The target is Immunity protein 74 from Bacillota, or possibly one domain of it.

Target sequence: MKITGGSNYIKFDLENGYVLKANGEMLVGNKFAVYRDSMKFWEAPHQNEEITEAQIIDIIEKVKRNTSNGTVQILFD

Starting nanobody, numbered sequentially along the chain: QVQLVESGGGSVQAGGSLRLSCAASGSISSLLTLAWFRQAPGKGREGVAVIVNGKTTYDAVKGRFTISQDNAKNTLYLQMNSLKPEDTAMYYCAASDQFILLEGPIPADNFQYWGQGTQVTVSS

Backbone model:
């Protein structure tokens, strides 16, 4: 999974054709807070599919597996 | 509109050292991902070292190269030690205005700003 982001957004690229863009904010201390209620819709070409709770949980668990000494720590509210 | 210009390349014998510099025209501290890439003849661009949000290095050469940034001088560095003939390549400074988190090497297409490159040649 590839994660990219800026000051107020984050993208979770599952590297299978699915990318989720969510809102959030960069925090002090090399952290990014994800607004979990913004995790709703895939980017094109899957924009008509709503992400499921099971898919949200899977993304969160993949992020936790990838968070050893990361340069940006991802937090879910 | 960030411009990047590399310097410090040249010829050196195996076992030697070089320090590459990358001068930026804009504030380097506002760029969330900074990297050095290299390209040997007939090969694609390979990520060598990466800084994300001022931290973390990707090290393709097992501790022989060290990436660093000096925000006061607006410059990115690559310290290259214990050079080998297989390190011969064109070396590129690259940057993105996004943080990029990926296990393993970050692909070149994630970077928006590139220098012209500086040649490093290591002779046996």
């Amino acid at each position: 999974m590839k994660i990219t982001g800026g000051s107020n957004y984050i993208k979770f690229d599952l590297e299978n054709g699915y990318v989720l863009k969510a809102n959030g904010e960069m925090l002090v201390g090399n952290k990014f807070a994800v607004y979990r209620d913004s995790m709703k819709f895939w980017e094109a070409p899957h924009q008509n599919e709503e992400i499921t709770e099971a898919q949200i949980i899977d993304i969160i668990e993949k992020v936790k597996r990838n968070t050893s000494n990361g340069t940006v720590q991802i937090l879910f509210d | 509109q960030v411009q990047l210009v590399e310097s410090g390349g040249g010829s050196v014998q195996a076992g030697g050292s070089l320090r590459l510099s990358c001068a930026a025209s804009g504030s380097i501290s506002s760029l969330l991902t900074l990297a050095w890439f290299r390209q040997a003849p007939g090969k694609g661009r390979e990520g060598v070292a990466v800084i994300v949000n001022g931290k973390t290095t990707y090290d393709a050469v097992k501790g022989r190269f060290t990436i660093s940034q000096d925000n006061a001088k607006n410059t990115l560095y690559l310290q290259m030690n214990s050079l080998k003939p297989e390190d011969t390549a064109m070396y590129y400074c690259a940057a993105s205005d996004q943080f990029i988190l990926l296990e393993g090497p970050i692909p070149a297409d994630n970077f928006q700003y590139w220098g012209q490159g500086t040649q490093v040649t290591v002779s046996s």

All structures and binding effects here are predicted, and none has been measured.

The first variant combines L32K, N53K, K55G and L102S, and its engagement with the target likely fades. In CDR2, the binder's N53 hydrogen-bonds to target N30 and touches V72, while its K55 rests against target N30 and T71. Their replacements only graze N30. In CDR1, K32 keeps leucine's contact with target G6, and in CDR3, S102 trades target K2 for a backbone hydrogen bond to N69. The loosened CDR2 is a plausible cause, and the starting sequence remains the working design.

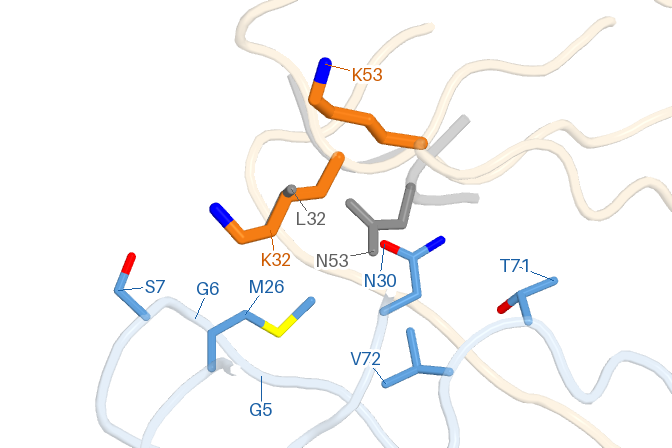
L32K and N53K near target G6, N30 and V72, with old side chains gray, new ones orange and target residues blue. Each close-up shows one of several predicted models, with close polar atoms joined by dashes; a bond that most other predictions lack is treated as absent in the text.

Binding with V52H, F99T, L101Q and L102R is predicted to worsen sharply, and the variant cannot be placed reliably on the target. In the working design, the binder's F99 sits against target T4, G5, I10, M26, F32 and V72, and its L101 against target I3, V72 and I74. Their backbones also hydrogen-bond to target G5 and I3, respectively, like a short strand pairing with the target's. Putting polar residues at both positions probably undermines this largely hydrophobic anchor, though the other substitutions may contribute.

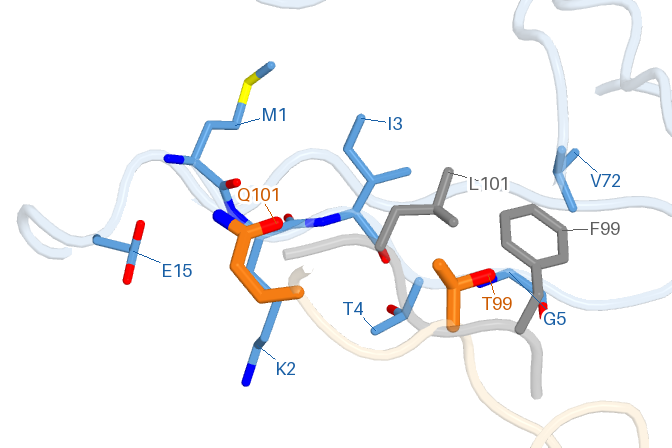
F99T and L101Q beside target I3, T4, G5 and V72, with the variant laid onto the earlier design's pose.

The K55R, Q98E form of the binder is expected to grip the target more tightly. Like the glutamine before it, E98 touches target G5 and hydrogen-bonds to Y9, but it also contacts T4 and forms a salt bridge with K11. R55 stays against target N30 and gives up T71. Pairing a carboxylate with a target lysine is the likelier source of the gain, although neither substitution is tested alone. Both carry forward into the working design.

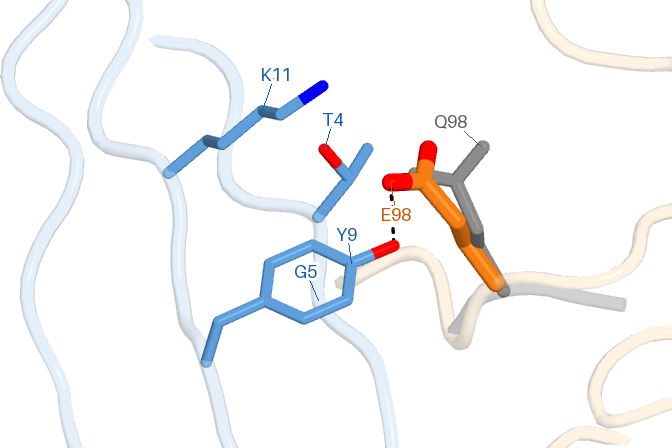
Q98E among target T4, G5, Y9 and K11.

With T57I, F99L, L101R and E103A, engagement likely fades a great deal, and no dependable complex emerges. Leucine at 99 is hydrophobic but lacks the broad, flat ring, while arginine at 101 brings a charge to the spot beside target I3, V72 and I74. Either could disrupt the anchor. The binder's T57 and E103, which touch target T71 and N66 respectively, look more peripheral.

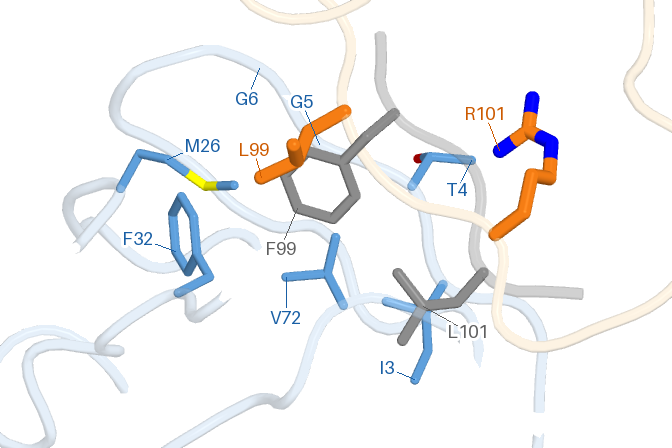
F99L and L101R with target I3, G5, M26, F32 and V72.

Predicted binding with T57V, D97E, L101Q and E103V holds about level, so the working design stays. Q101 keeps the backbone pairing with target I3 and loses I74, but its amide can hydrogen-bond, and it now does so with T71 and the backbone of T71 and V72. These bonds may offset the lost hydrophobic contact. V57 still touches target T71, V103 only brushes N66 and G70, and position 97 has no regular contact either way. Since L101Q is tolerated here, it probably does not by itself explain the earlier collapse alongside F99T.

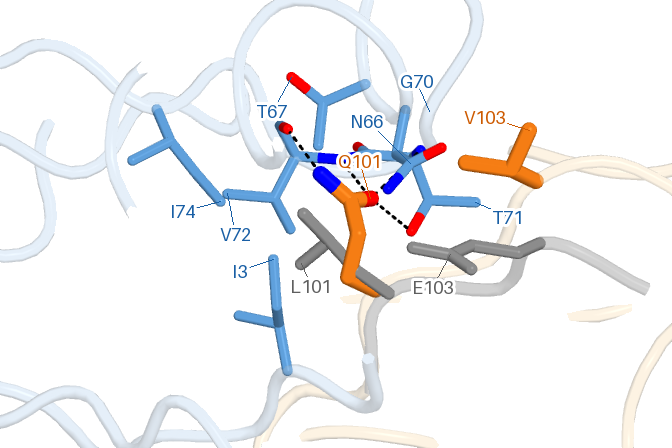
L101Q and E103V near target I3, N66, T71, V72 and I74.

The E98L, E103D form is modelled as gripping less tightly. L98 still lies against target G5 and Y9, but a hydrocarbon side chain can make neither the Y9 hydrogen bond nor the K11 salt bridge. The shorter D103 only skims target N66, S68 and N69. I read this as support for a polar, preferably acidic, residue at 98, with the caveat that 103 changes too.

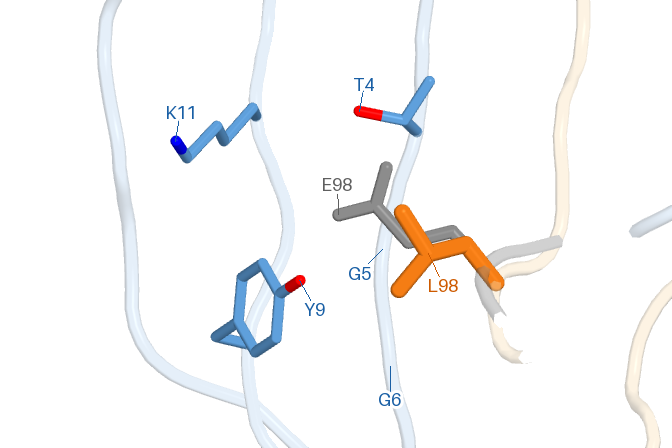
E98L beside target G5, Y9 and K11.

The L32F, T57V, F99L, L101T variant's engagement likely drops steeply, leaving no trustworthy binding position. Both CDR3 anchor residues shrink, which could leave the surface around target I3, I10, M26 and V72 poorly covered. A bulky phenylalanine at binder position 32 might also crowd target G6. T57V has already appeared in a neutral variant, making it the least suspect.

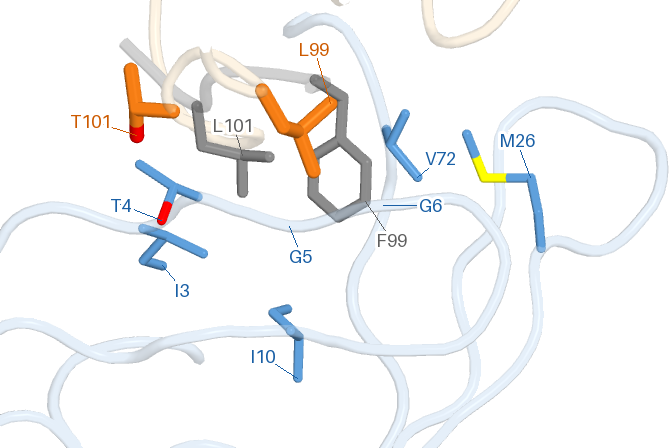
F99L and L101T with target I3, G5, I10, M26 and V72.

Binding with L32V and D109P is computed to worsen. Valine is a carbon shorter than leucine and no longer keeps contact with target G6, and the binder's F99 loses G6 as well. Position 109 makes no lasting target contact before or after, but proline restricts the backbone and could reshape CDR3. Lost reach, altered loop shape or both could be responsible.

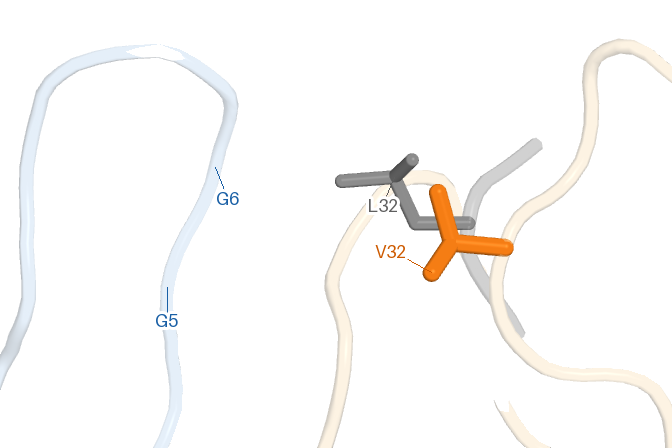
L32V next to target G5 and G6.

The form carrying R55K, T57V, E98Q and L101E is predicted to grip far less tightly. Positions 55 and 98 return to their starting residues, and Q98 now only grazes target T4, G5 and Y9, with no salt bridge. E101 keeps its backbone pairing with target I3 and hydrogen-bonds to T71 and the V72 backbone, but no longer lies snugly against V72 and I74. A carboxylate is costlier to take out of water than glutamine's neutral amide, which may add to the penalty of the reversions.

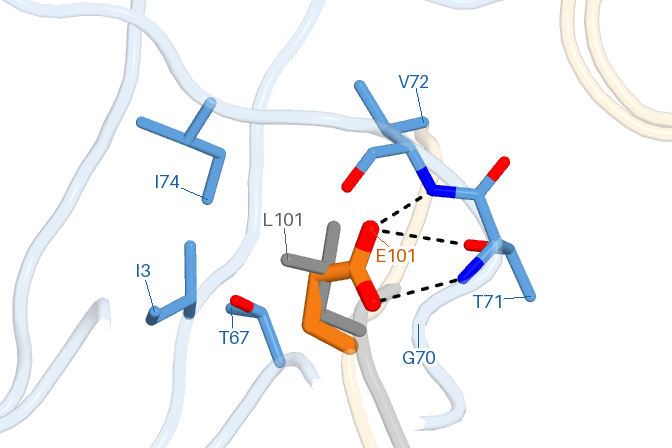
L101E among target I3, T71, V72 and I74.

Next come V52T, R55N, T57N and I100L, and engagement likely weakens. Binder position 52 goes from resting on target T71 to glancing contact with N30, T71 and V72, while L100 shifts from target T4 to K2. N55 gains a hydrogen bond to target N30, and N57 retains T71. The new bond is not enough, perhaps because a more polar CDR2 fits this patch less closely.

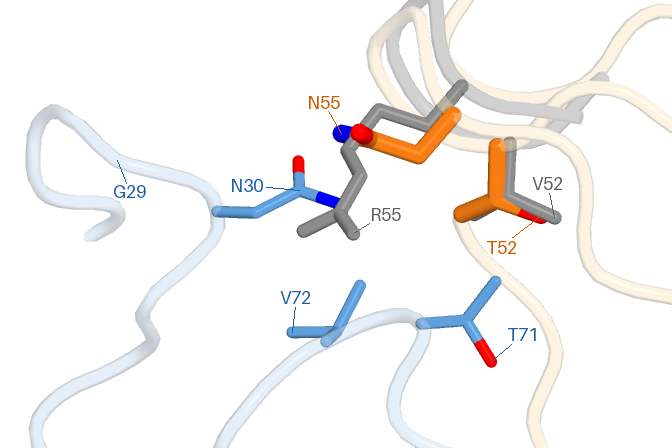
R55N and V52T near target N30, T71 and V72.

Binding with L32I, F99T, D109E and N110R is expected to worsen greatly, and the model finds no convincing arrangement. Threonine cannot cover the hydrophobic surface that the binder's F99 does, which makes it the main suspect. R110 may also be unwelcome, since it places a positive charge where the asparagine lightly touches target K2.

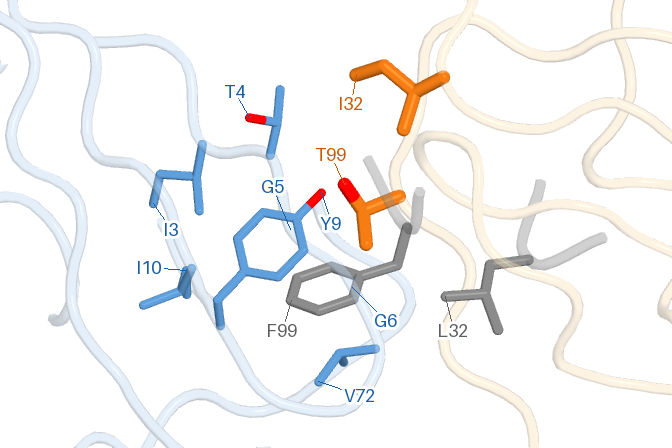
F99T and L32I with target G5, G6, I10 and V72.

The V52E, R55S, I100Y, E103Y form likely grips the target much less tightly. E52 hydrogen-bonds to target T71 but puts a charge against hydrophobic V72, and the small S55 hardly reaches target N30. Y100 keeps target T4, while Y103 moves from target N66 to N69. The CDR2 substitutions offer a possible reason, but the contacts don't fully account for so large a drop.

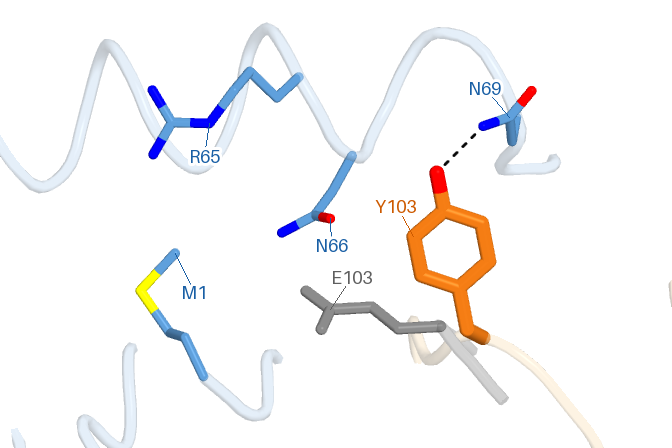
E103Y near target R65, N66 and N69.

The F99L, N110T variant's engagement likely fades drastically, again without a credible complex. This is informative because the binder's L101 is intact and its N110 has only fleeting contact with target K2 and T4. The simplest inference is that leucine cannot stand in for the ring against target G5, M26, F32 and V72. Glycine has no side chain, so a flat ring can lie especially close to it.

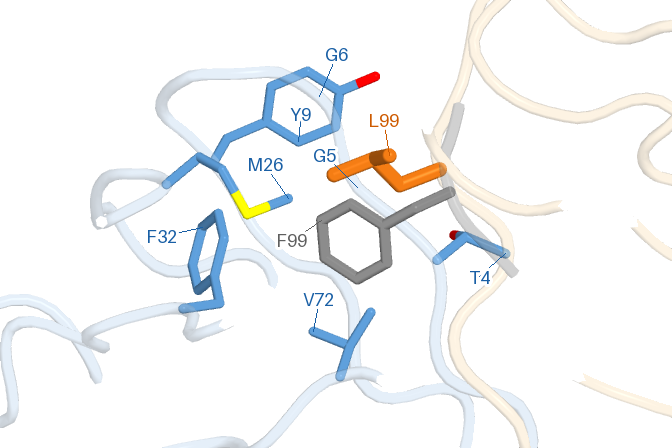
F99L among target T4, G5, M26, F32 and V72.

Predicted binding with N53D, E98Y, F99H and D109E worsens severely, and no binding mode can be trusted. Histidine is aromatic, but smaller and more polar than phenylalanine, so it probably suits target I10, M26 and F32 poorly. Y98 also gives up the charge that pairs with target K11, so this variant cannot settle whether another ring would do at 99.

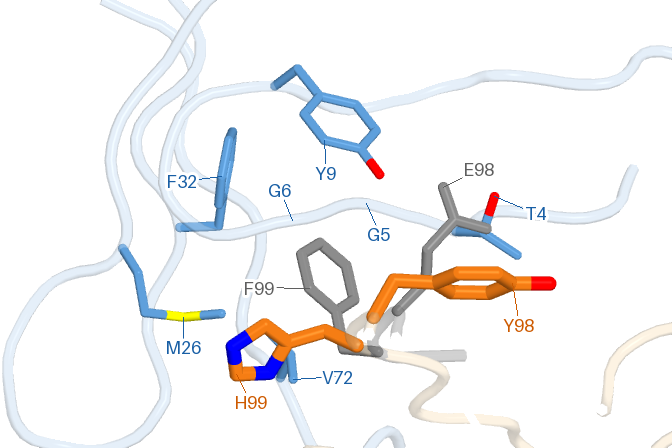
F99H and E98Y beside target G5, Y9, M26 and F32, with the variant laid onto the earlier design's pose.

The T57V, E103P, A108E, N110F form is predicted to grip more tightly, and all four substitutions join the working design. V57 keeps the contact with target T71, swapping a hydroxyl for a methyl group. P103, E108 and F110 make no persistent target contact. Elsewhere, the binder's N53 gains target M26 and its F99 loses G6, and the salt bridge from E98 to target K11 is no longer seen. The contacts don't explain the gain. Proline might steady CDR3 in its bound shape, but no single substitution can be credited.

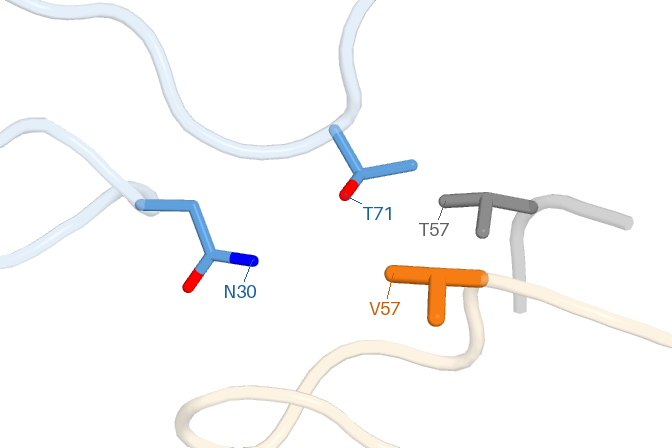
T57V beside target N30 and T71.

With L32N, I106D, F110N and F111L, engagement likely falls a long way, and the binder shifts on the target. N32 loses leucine's contacts with target G6 and M26. The binder's F99 slips off target I10 and V72, and its N53 off M26. Binder positions 106, 110 and 111 have no regular target contact, so their hydrophobic side chains may instead support the CDR3 fold. E98 regains its salt bridge with target K11, which evidently cannot make up for the rest.

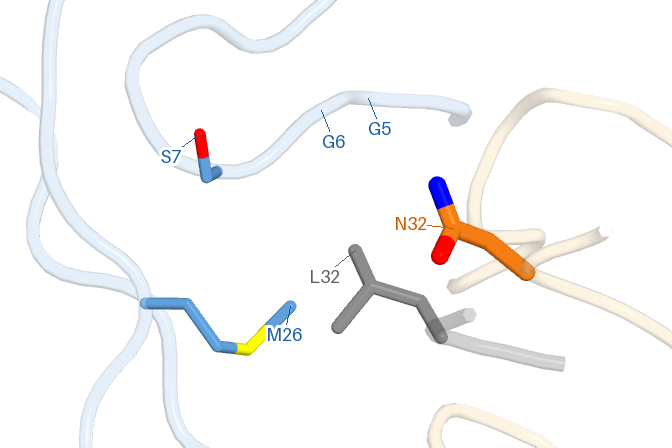
L32N near target G5, G6 and M26.

Binding with V52L and T56I is predicted to hold, and neither is carried forward. L52 preserves valine's backbone hydrogen bond to target N30 and adds contact with N30 and V72, while binder position 56 stays off the target. There seems to be room for a larger hydrophobic residue at 52, but no evident reward.

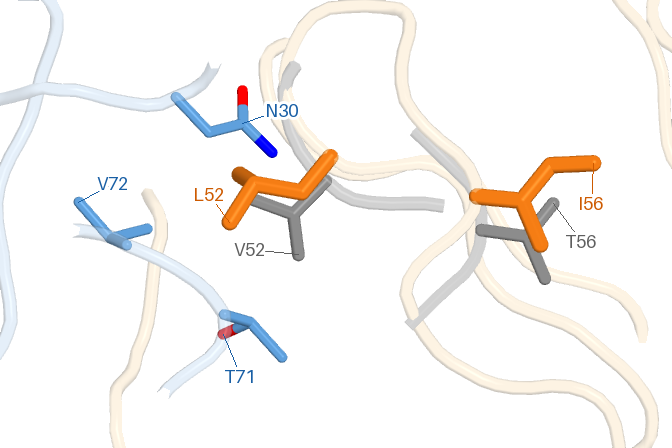
V52L and T56I with target N30, T71 and V72.

The L31F, V52L form is expected to grip about as tightly, leaving the working design unchanged. L52 again keeps the backbone bond and lies against target N30 and V72, this time also T71, while the binder's N53 loses target M26. F31 makes no consistent target contact. Extra contact at 52 again brings no net gain.

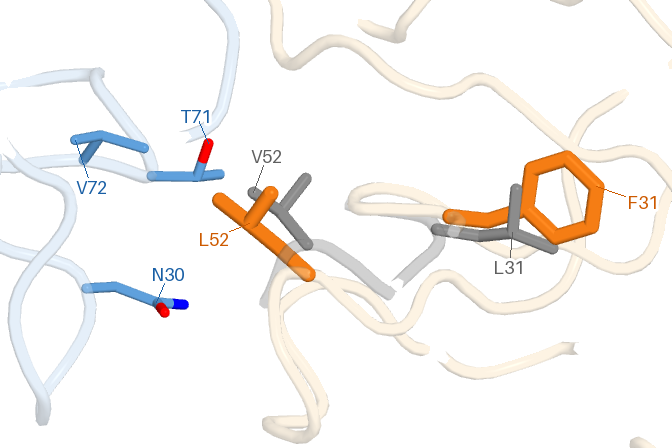
V52L and L31F with target N30, T71 and V72.

The best design overall carries K55R, T57V, Q98E, E103P, A108E and N110F. It is predicted to bind far better than the start, with moderate confidence in the modelled interface.

Final sequence: QVQLVESGGGSVQAGGSLRLSCAASGSISSLLTLAWFRQAPGKGREGVAVIVNGRTVYDAVKGRFTISQDNAKNTLYLQMNSLKPEDTAMYYCAASDEFILLPGPIPEDFFQYWGQGTQVTVSS

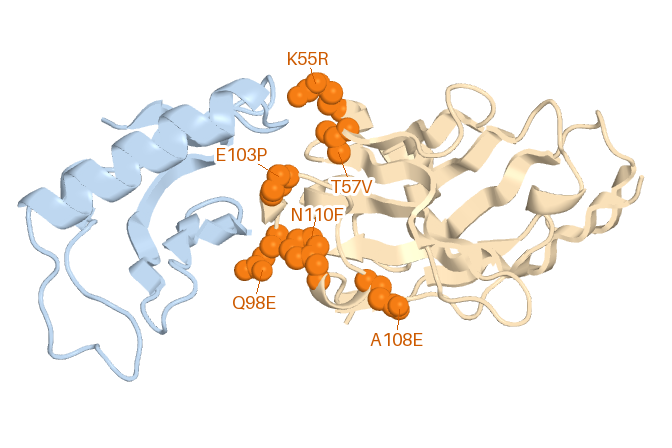
The whole final complex, with the target pale blue, the binder pale orange and side chains that differ from the start as orange spheres.

Above all, the predictions favor a CDR3 whose backbone pairs with target I3 and G5, with phenylalanine at 99 covering the surface around G5, I10, M26, F32 and V72. Every variant that replaces it with leucine, threonine or histidine loses a reliable complex, though each has other substitutions too. At binder position 101, leucine suits target I3, V72 and I74 and glutamine appears tolerable, while charged residues look risky. At 98, they favor glutamate, which hydrogen-bonds to target Y9 and sometimes reaches K11.

Around that core, they favor a binder with leucine at 32 against target G6 and M26, valine or leucine at 52, asparagine at 53 near target M26 and L27, arginine at 55 against target N30, and valine or threonine at 57 against target T71. They suggest avoiding a charge at 52, very small residues at 55 and the removal of hydrophobic CDR3 residues that may hold the loop in shape, even where those never touch the target.